# Shaping a minibinder against a bacterial cofactor biosynthesis domain

The target was a bacterial protein annotated as containing a dinitrogenase iron-molybdenum cofactor biosynthesis domain, and the sequence used may be just one domain of it.

Target sequence: MRLAIARTGNEAAQHFGHCDNFVIFDIEDNKVINQSVLQNPGHAPGVLPPFLHQQGVHVVIAGGMGQRARDLFAENNIQTITGLTGTMDQIVSAYLSNTLQATNETCAHEGHEHEHDCQHDHN

The starting design was a 64-residue minibinder with three helices.

Starting sequence: SREYERFLRAAKEFTDEQIEFLLMLFMKELKDGDFSEEERRFIIFRIKRIIEALKRRERERRSQ

The predicted pose of the binder on its target:
């Protein structure tokens, strides 16, 4: 899966659209396997969500975003997480810890393990 | 203008496919979006910069 964090300096941007860039983390088996930077093409409300979708982004993290942006991300099947602050390492570590905890609860609740972790159909 | 200078530098890092997709997205936003006249001018300016970046990449490919 692919995680994008909106960055200004080395910290989460206060608004996803006014960031310097996005740091892209490729995550497999709850580990970061690749890290890259995607330049911010410029903020217009209808541009970033479909652009990030085309880049294969599944989750976007920023300090904040407006409701229209949240709706557009949802229309593009991108989960949004807001209200997080800190460095890229702090945020990605917190994300991985929370994802691992959620996965364990799901398996314990259902009583079996599926290798379908790439399709959490939360629709 | 600082944001526009940053965009010009960033455009060199996008692939041709990314740039072409961004052009389509900004043009669609210009057509379908509810913007002030000032906001429209910024979107138009970005479209022009994207077109210039595409033309520059085409010239560079022909020179190789």
């Amino acid at each position: 899966m692919r995680l994008a964090i909106a960055r200004t300096g080395n910290e989460a941007a206060q608004h996803f659209g006014h960031c310097d860039n996005f740091v892209i983390f490729d995550i497999e088996d709850n580990k970061v396997i690749n890290q890259s930077v995607l330049q911010n093409p410029g903020h217009a409300p209808g541009v970033l969500p479909p652009f990030l979708h085309q880049q294969g982004v599944h989750v976007v993290i920023a300090g904040g975003m407006g409701q229209r942006a949240r709706d557009l991300f949802a229309e593009n099947n991108i989960q949004t997480i807001t209200g997080l602050t800190g460095t890229m390492d702090q945020i990605v570590s917190a994300y991985l810890s929370n994802t691992l905890q959620a996965t364990n609860e799901t398996c314990a609740h259902e009583g079996h393990e599926h290798e379908h972790d790439c399709q959490h159909d939360h629709n | 203008s600082r944001e526009y200078e940053r965009f010009l530098r960033a455009a060199k890092e996008f692939t041709d496919e990314q740039i072409e997709f961004l052009l389509m997205l900004f043009m669609k936003e210009l057509k379908d979006g509810d913007f002030s006249e000032e906001e429209r001018r910024f979107i138009i300016f970005r479209i022009k910069r994207i077109i210039e970046a595409l033309k520059r990449r085409e010239r560079e490919r022909r020179s190789q």

The site centred on the target's loop from N40 to G46, rich in proline and glycine. A strand led into it through L38 and Q39, and a helix followed, presenting V47, P50, F51, Q54 and Q55. The target's D20 and R68 lay at the margins.

Every structure and outcome here was computed, so all statements about binding are predictions rather than measurements. Each trial made one or two swaps in the best design so far, called the template.

## Trial 1: L22E and R46K

The binder's L22, in helix 2, rested against the target's P41 and F51. Its R46, in helix 3, lay over the target's G42 and hydrogen-bonded to the backbone of H43.

With both swapped, the design scored far below the template. No reliable pose emerged, so the new contacts were unknown. Burying a charged glutamate against two nonpolar rings was probably costly, but lysine also offers fewer hydrogen bond donors than arginine, and the two effects could not be separated.

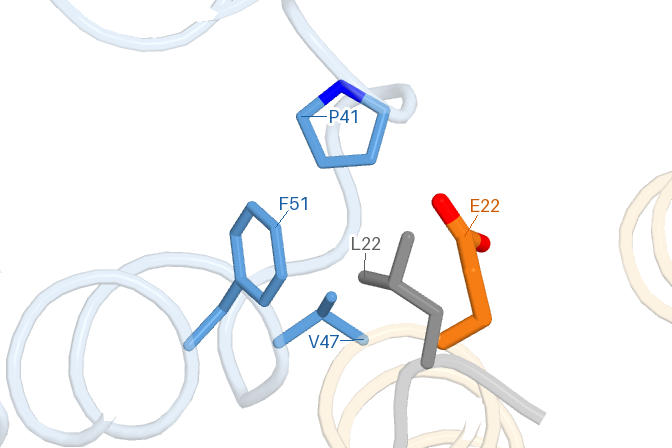
L22E, with the variant laid onto the earlier pose near P41, V47 and F51, shows the old side chain in gray, the new one in orange and target residues in blue. Each close-up shows one of several predicted models, with close polar atoms joined by dashes; the description keeps to bonds found in a majority of the models.

## Trial 2: F14W and I19Y

F14, in the loop after the binder's first helix, touched the target's L38, Q39, P41 and F51. The binder's I19, in helix 2, had no lasting target contact.

The pair scored below the template. W14 kept Q39 and P41 and reached N40, but lost L38 and F51, while Y19 stayed clear of the target. The larger ring may have fitted the hydrophobic patch poorly, though an effect of I19Y could not be excluded.

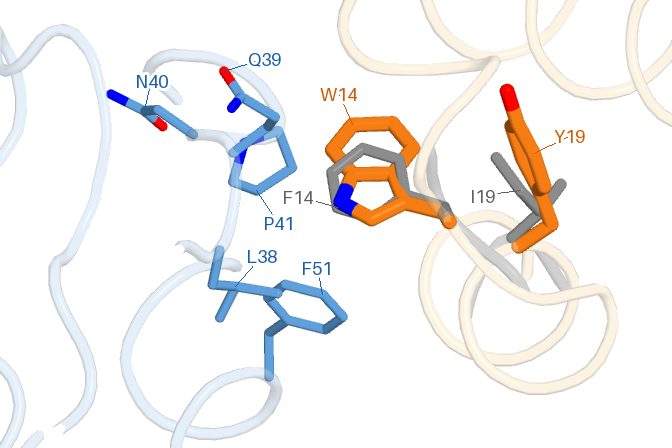
F14W and I19Y are shown with the target's L38, Q39, N40, P41 and F51.

## Trial 3: E13M

E13, in the binder's first helix, leaned on the target's Q39 and hydrogen-bonded to it.

Methionine scored about level with the template and was not kept. It still touched Q39, without the hydrogen bond, and the binder's E29 gained contact with the target's G46. The bond to Q39 appeared dispensable.

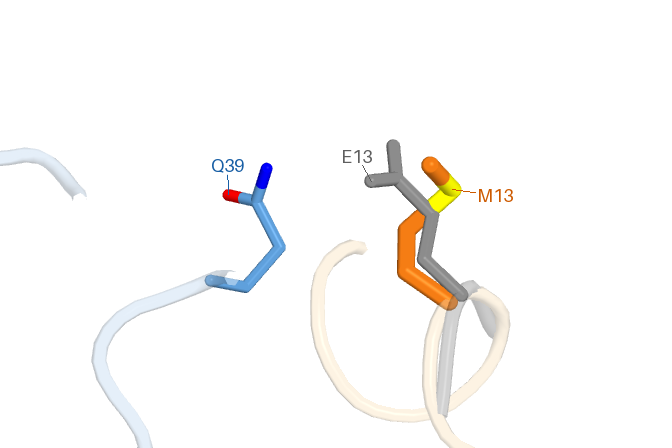
E13M is shown beside the target's Q39.

## Trial 4: F26Y

The ring of F26, in the binder's helix 2, covered the target's G42, A44 and V47.

This swap scored neither above nor below the template, which stayed unchanged. Y26 kept A44 and V47 and hydrogen-bonded to the backbone of the target's P41 and G42. Those bonds may only have repaid the cost of taking a hydroxyl out of water.

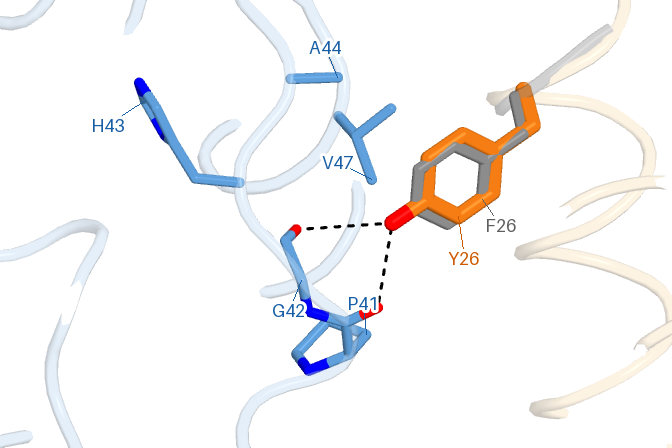
F26Y is shown with the target's P41, G42, H43, A44 and V47.

## Trial 5: E13T and D32R

The binder's E13, the partner of the target's Q39, became threonine. D32, at the end of helix 2 and without a steady target contact, became arginine.

Together they scored above the template and were carried forward. T13 touched Q39 without a hydrogen bond, and R32 settled against the target's R68 despite their shared positive charge. The binder's E29 lost its bond to the target's G46 backbone, and its F35 left the target's P45. Arginines can stack their flat ends, which might explain the pairing, but this trial alone could credit neither swap.

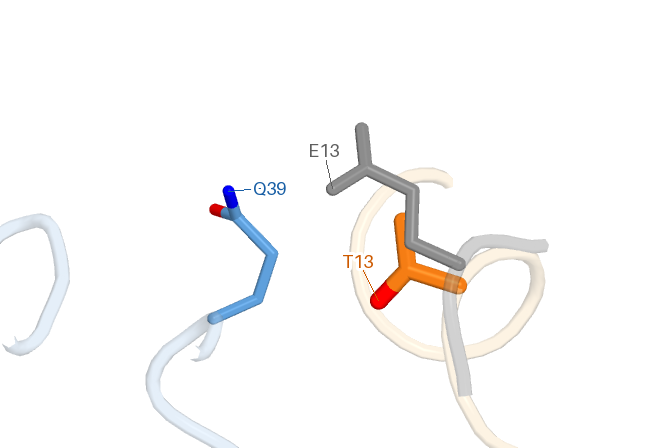
E13T is shown next to the target's Q39.

## Trial 6: R46F

In this template, the binder's R46 lay against the target's G42.

Phenylalanine scored below it. The ring only grazed the target's P41 and G42, although the binder's E29 regained its backbone hydrogen bond. A rigid, nonpolar side chain seemed a poor match for a stretch of exposed backbone.

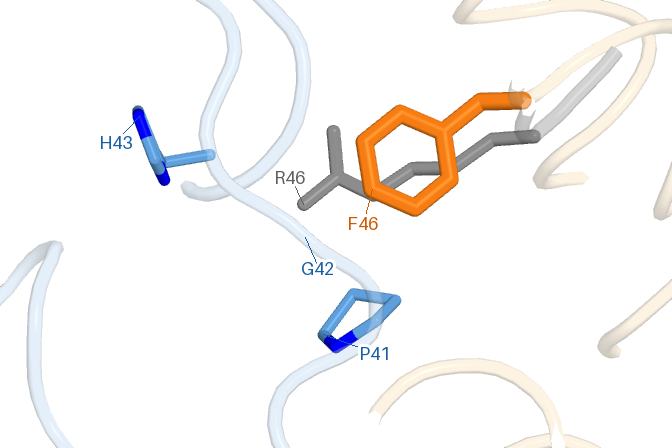
R46F is shown with the target's P41, G42 and H43.

## Trial 7: R2E

R2 sat at the start of the binder's first helix and made no regular contact with the target.

The charge reversal scored above the template and replaced it. E2 did not touch the target either, but contacts shifted elsewhere. The binder's E29 and R46 gained hydrogen bonds to the backbone of the target's G46 and G42, respectively, and the binder's I43 met the target's A44 as F26 left it. Glutamate suits the positive, N-terminal end of a helix, so the benefit may have come through a steadier fold.

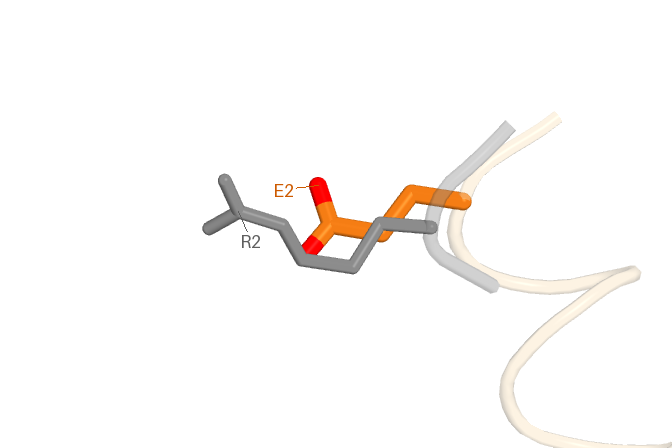
R2E is shown with no target residue near enough to draw.

## Trial 8: R32D

This swap returned the binder's R32, which sat close to the target's R68, to the original aspartate.

The design scored far below the template. D32 formed no steady contact, even with an opposite charge on offer. The binder's F7 and I43 lost the target's P41 and A44, and R46 lost its bond to the G42 backbone. Arginine clearly mattered here, perhaps because its length let it reach a surface that aspartate could not.

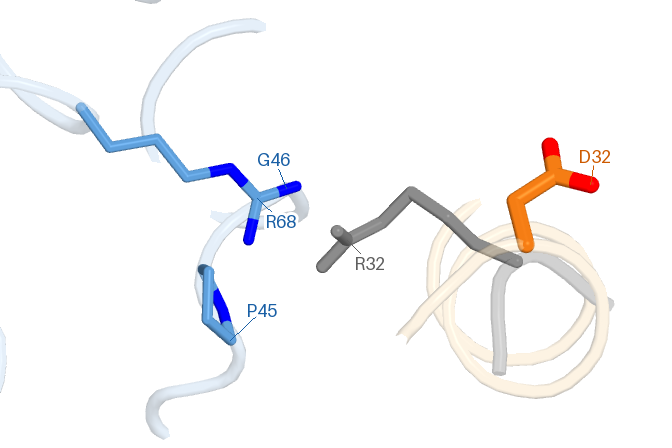
R32D is shown with the target's P45, G46 and R68.

## Trial 9: R6K

The binder's R6, in helix 1, formed a salt bridge with the target's D20.

Lysine came in below the template. K6 kept the salt bridge, while the binder's R46 lost its hydrogen bond to the target's G42 backbone. Nothing in the contacts at position 6 explained the drop.

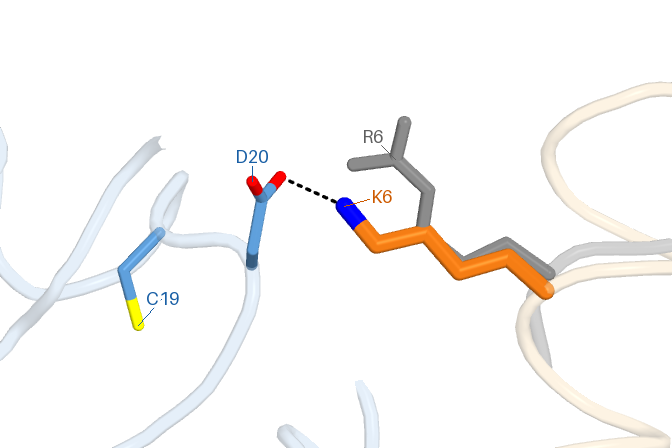
R6K is shown near the target's C19 and D20.

## Trial 10: R46F

Phenylalanine was tried again at binder position 46, where arginine now touched the target's G42 and hydrogen-bonded to the backbone of P41 and G42.

This time the variant scored far below the template. F46 touched G42, but its ring could donate no hydrogen bonds, and the binder's F7 and I43 also lost their target contacts. The larger penalty made sense if arginine was doing more work in this template.

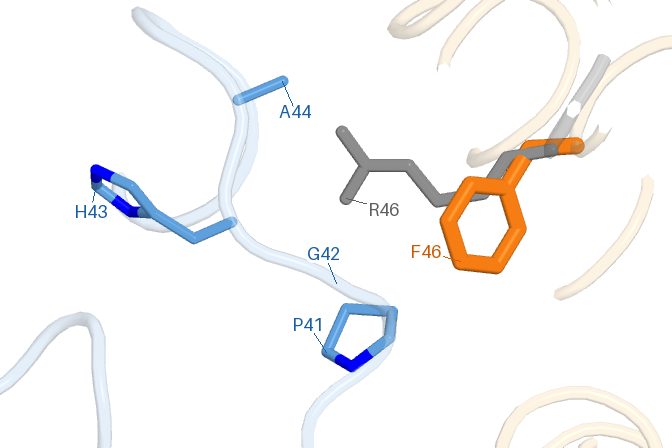
R46F is shown against the target's P41, G42, H43 and A44.

## Trial 11: E20R

The binder's own E20, in helix 2, had no persistent contact with the target.

Arginine there scored above the template and was kept. R20 also stayed off the target, so the contacts offered no explanation. A better balance of charges within the binder was one possibility. A simple preference for positive charge was unlikely, since R2E had helped by going the other way.

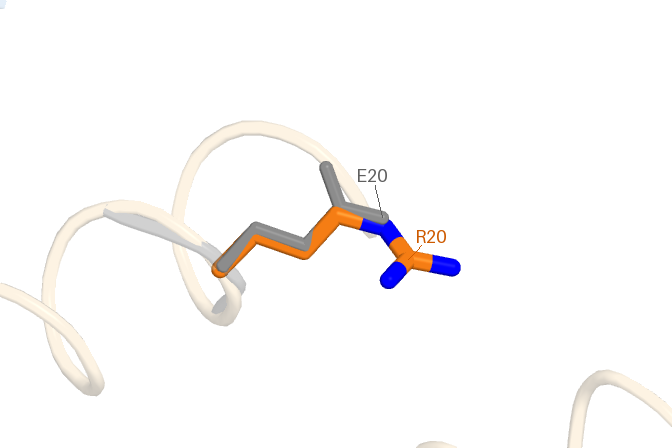
E20R is shown, with the target too distant to be drawn.

## Trial 12: F14Y

The binder's F14 still sat among the target's L38, Q39, P41 and F51.

Tyrosine scored much the same as the template and was not adopted. Y14 kept all those neighbours and added a hydrogen bond to the Q39 backbone, while the binder's E29 slipped off the target's V47. As at position 26, there seemed to be room for a hydroxyl but no reward for it.

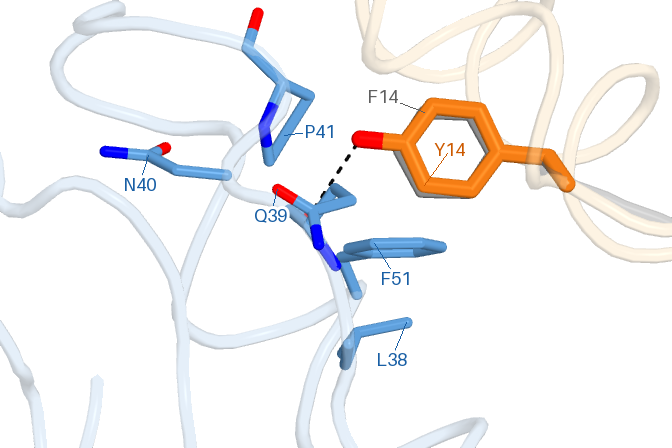
F14Y is shown among the target's L38, Q39, N40, P41 and F51.

## Trial 13: T13E

The binder's T13, which rested on the target's Q39, went back to glutamate.

The reversal scored far below the template. E13 restored the hydrogen bond to Q39, but the binder's F7 lost the target's P41, its R46 lost the bond to that proline's backbone, and its E29 moved from the target's V47 to P45. Compact threonine may have let the whole binder seat better. Methionine, long like glutamate, had earlier brought no gain, hinting that size mattered more than charge.

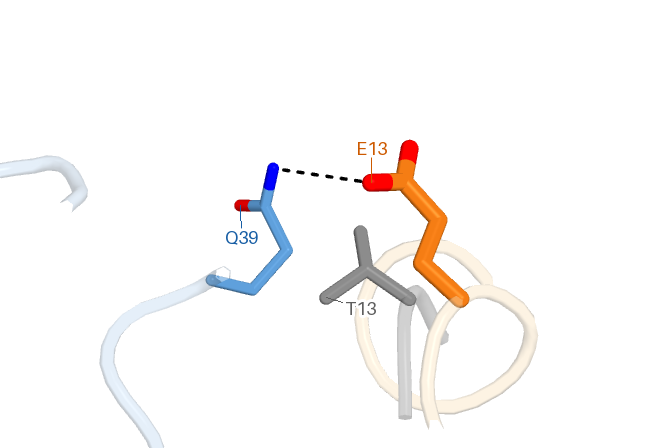
T13E is shown by the target's Q39, with the old binder laid onto the new pose.

## Trial 14: E29V

The binder's E29, in helix 2, lay against the target's V47. In the starting design it had formed a salt bridge with the target's R68.

With valine, the design fell far below the template. V29 touched the target's G46 instead, the binder's R32 moved away from R68, and its R46 lost the bond to the G42 backbone. Glutamate's charge may have eased the close approach of the two arginines. Valine is also shorter and less suited to a helix.

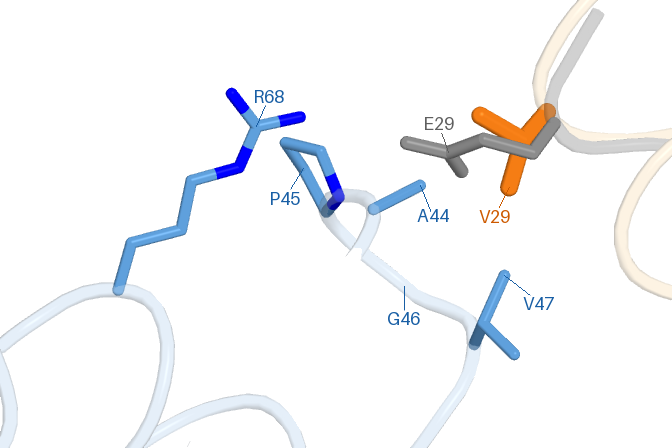
E29V is shown with the target's A44, P45, G46, V47 and R68.

## Trial 15: R41E

The binder's R41, in helix 3, did not regularly touch the target.

Glutamate scored on a par with the template, so arginine stayed. E41 made no steady contact either, and the position seemed indifferent to the sign of its charge.

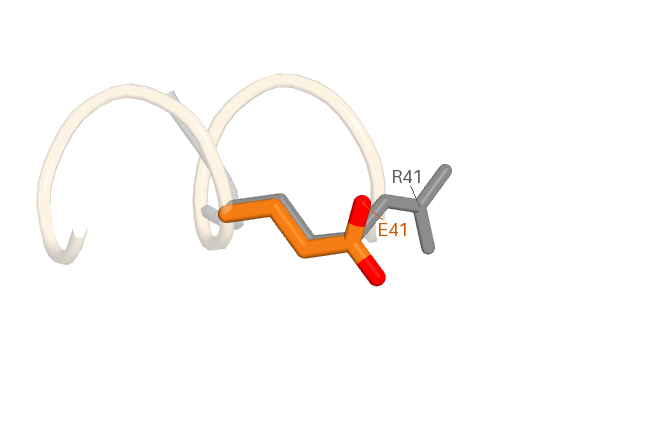
R41E is shown without target residues, as none lay close enough.

## Trial 16: F26T and R46A

The binder's F26 touched the target's V47. Its R46 lay over the target's G42 and hydrogen-bonded to the backbone of P41, G42 and H43.

Shrinking both gave a design that scored far below the template. T26 merely brushed A44 and V47, A46 had no steady contact, and the binder's A10 lost the target's Q39. The short side chains probably left the loop poorly covered. Losing arginine had hurt before, but each swap's share here was unknown.

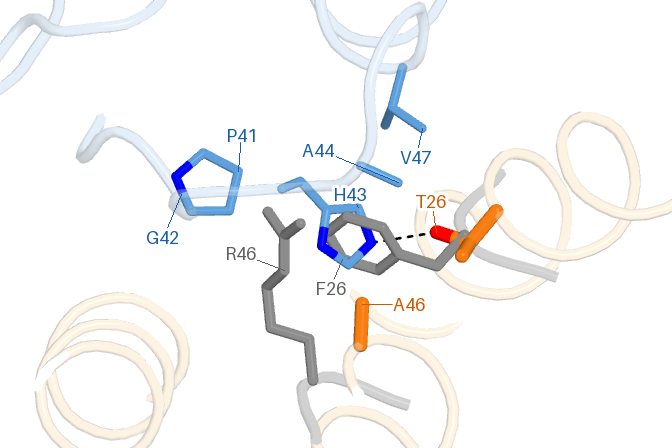
R46A and F26T are shown with the target's P41, G42, H43, A44 and V47.

## Trial 17: R6K

Lysine was tried again in place of the binder's R6, which now only skimmed the target's D20.

The variant scored about even with the template and was not kept. K6 formed a salt bridge with D20, to no evident benefit. Lysine had made this bridge in two templates and improved neither.

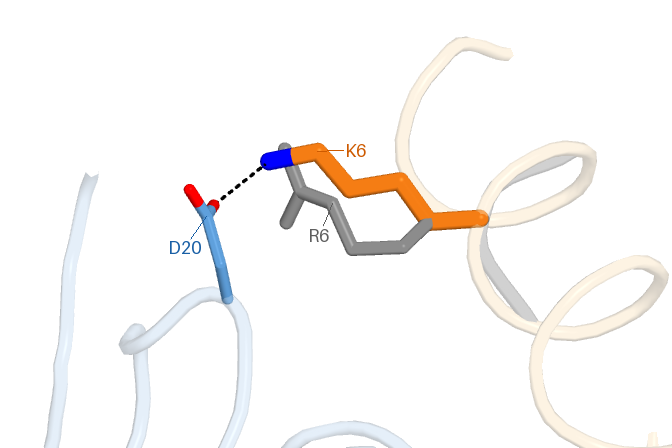
R6K is shown beside the target's D20.

## The final design and what the target wants

The best design came from trial 11 and carried R2E, E13T, E20R and D32R. It scored far above the start, with a confidently predicted interface.

Final sequence: SEEYERFLRAAKTFTDEQIRFLLMLFMKELKRGDFSEEERRFIIFRIKRIIEALKRRERERRSQ

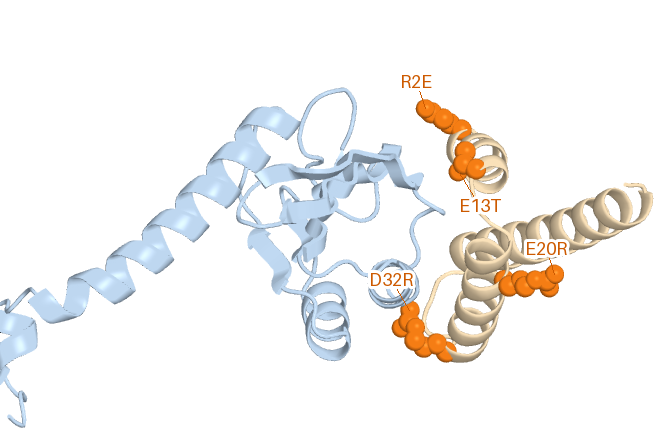
The final complex is shown with the target in pale blue, the binder in pale orange and the changed side chains as orange spheres.

The predictions favored a hydrophobic centre, with the binder's F14, F21, L22 and L25 around the target's F51, and F7 and F26 reaching the target's P41 and V47. The binder's A10 and Q18 met the target's Q39 and Q55. Of these positions, 7, 10, 18, 21 and 25 were never varied. Tyrosine was tolerated at 14 and 26, while tryptophan at 14, glutamate at 22 and threonine at 26 looked risky, though each was tested only alongside another swap.

Around that centre, the models preferred arginine at binder position 46 to hydrogen-bond with the target's loop backbone, and compact threonine at 13 against Q39. They also favored glutamate at 29 and arginine at 32, on the side facing the target's R68. The swaps to avoid were phenylalanine at 46, glutamate at 13, valine at 29 and aspartate at 32. Away from the interface, the binder's E2 and R20 each improved predicted binding, whereas an extra hydrogen bond or salt bridge at the interface was no guarantee of a gain.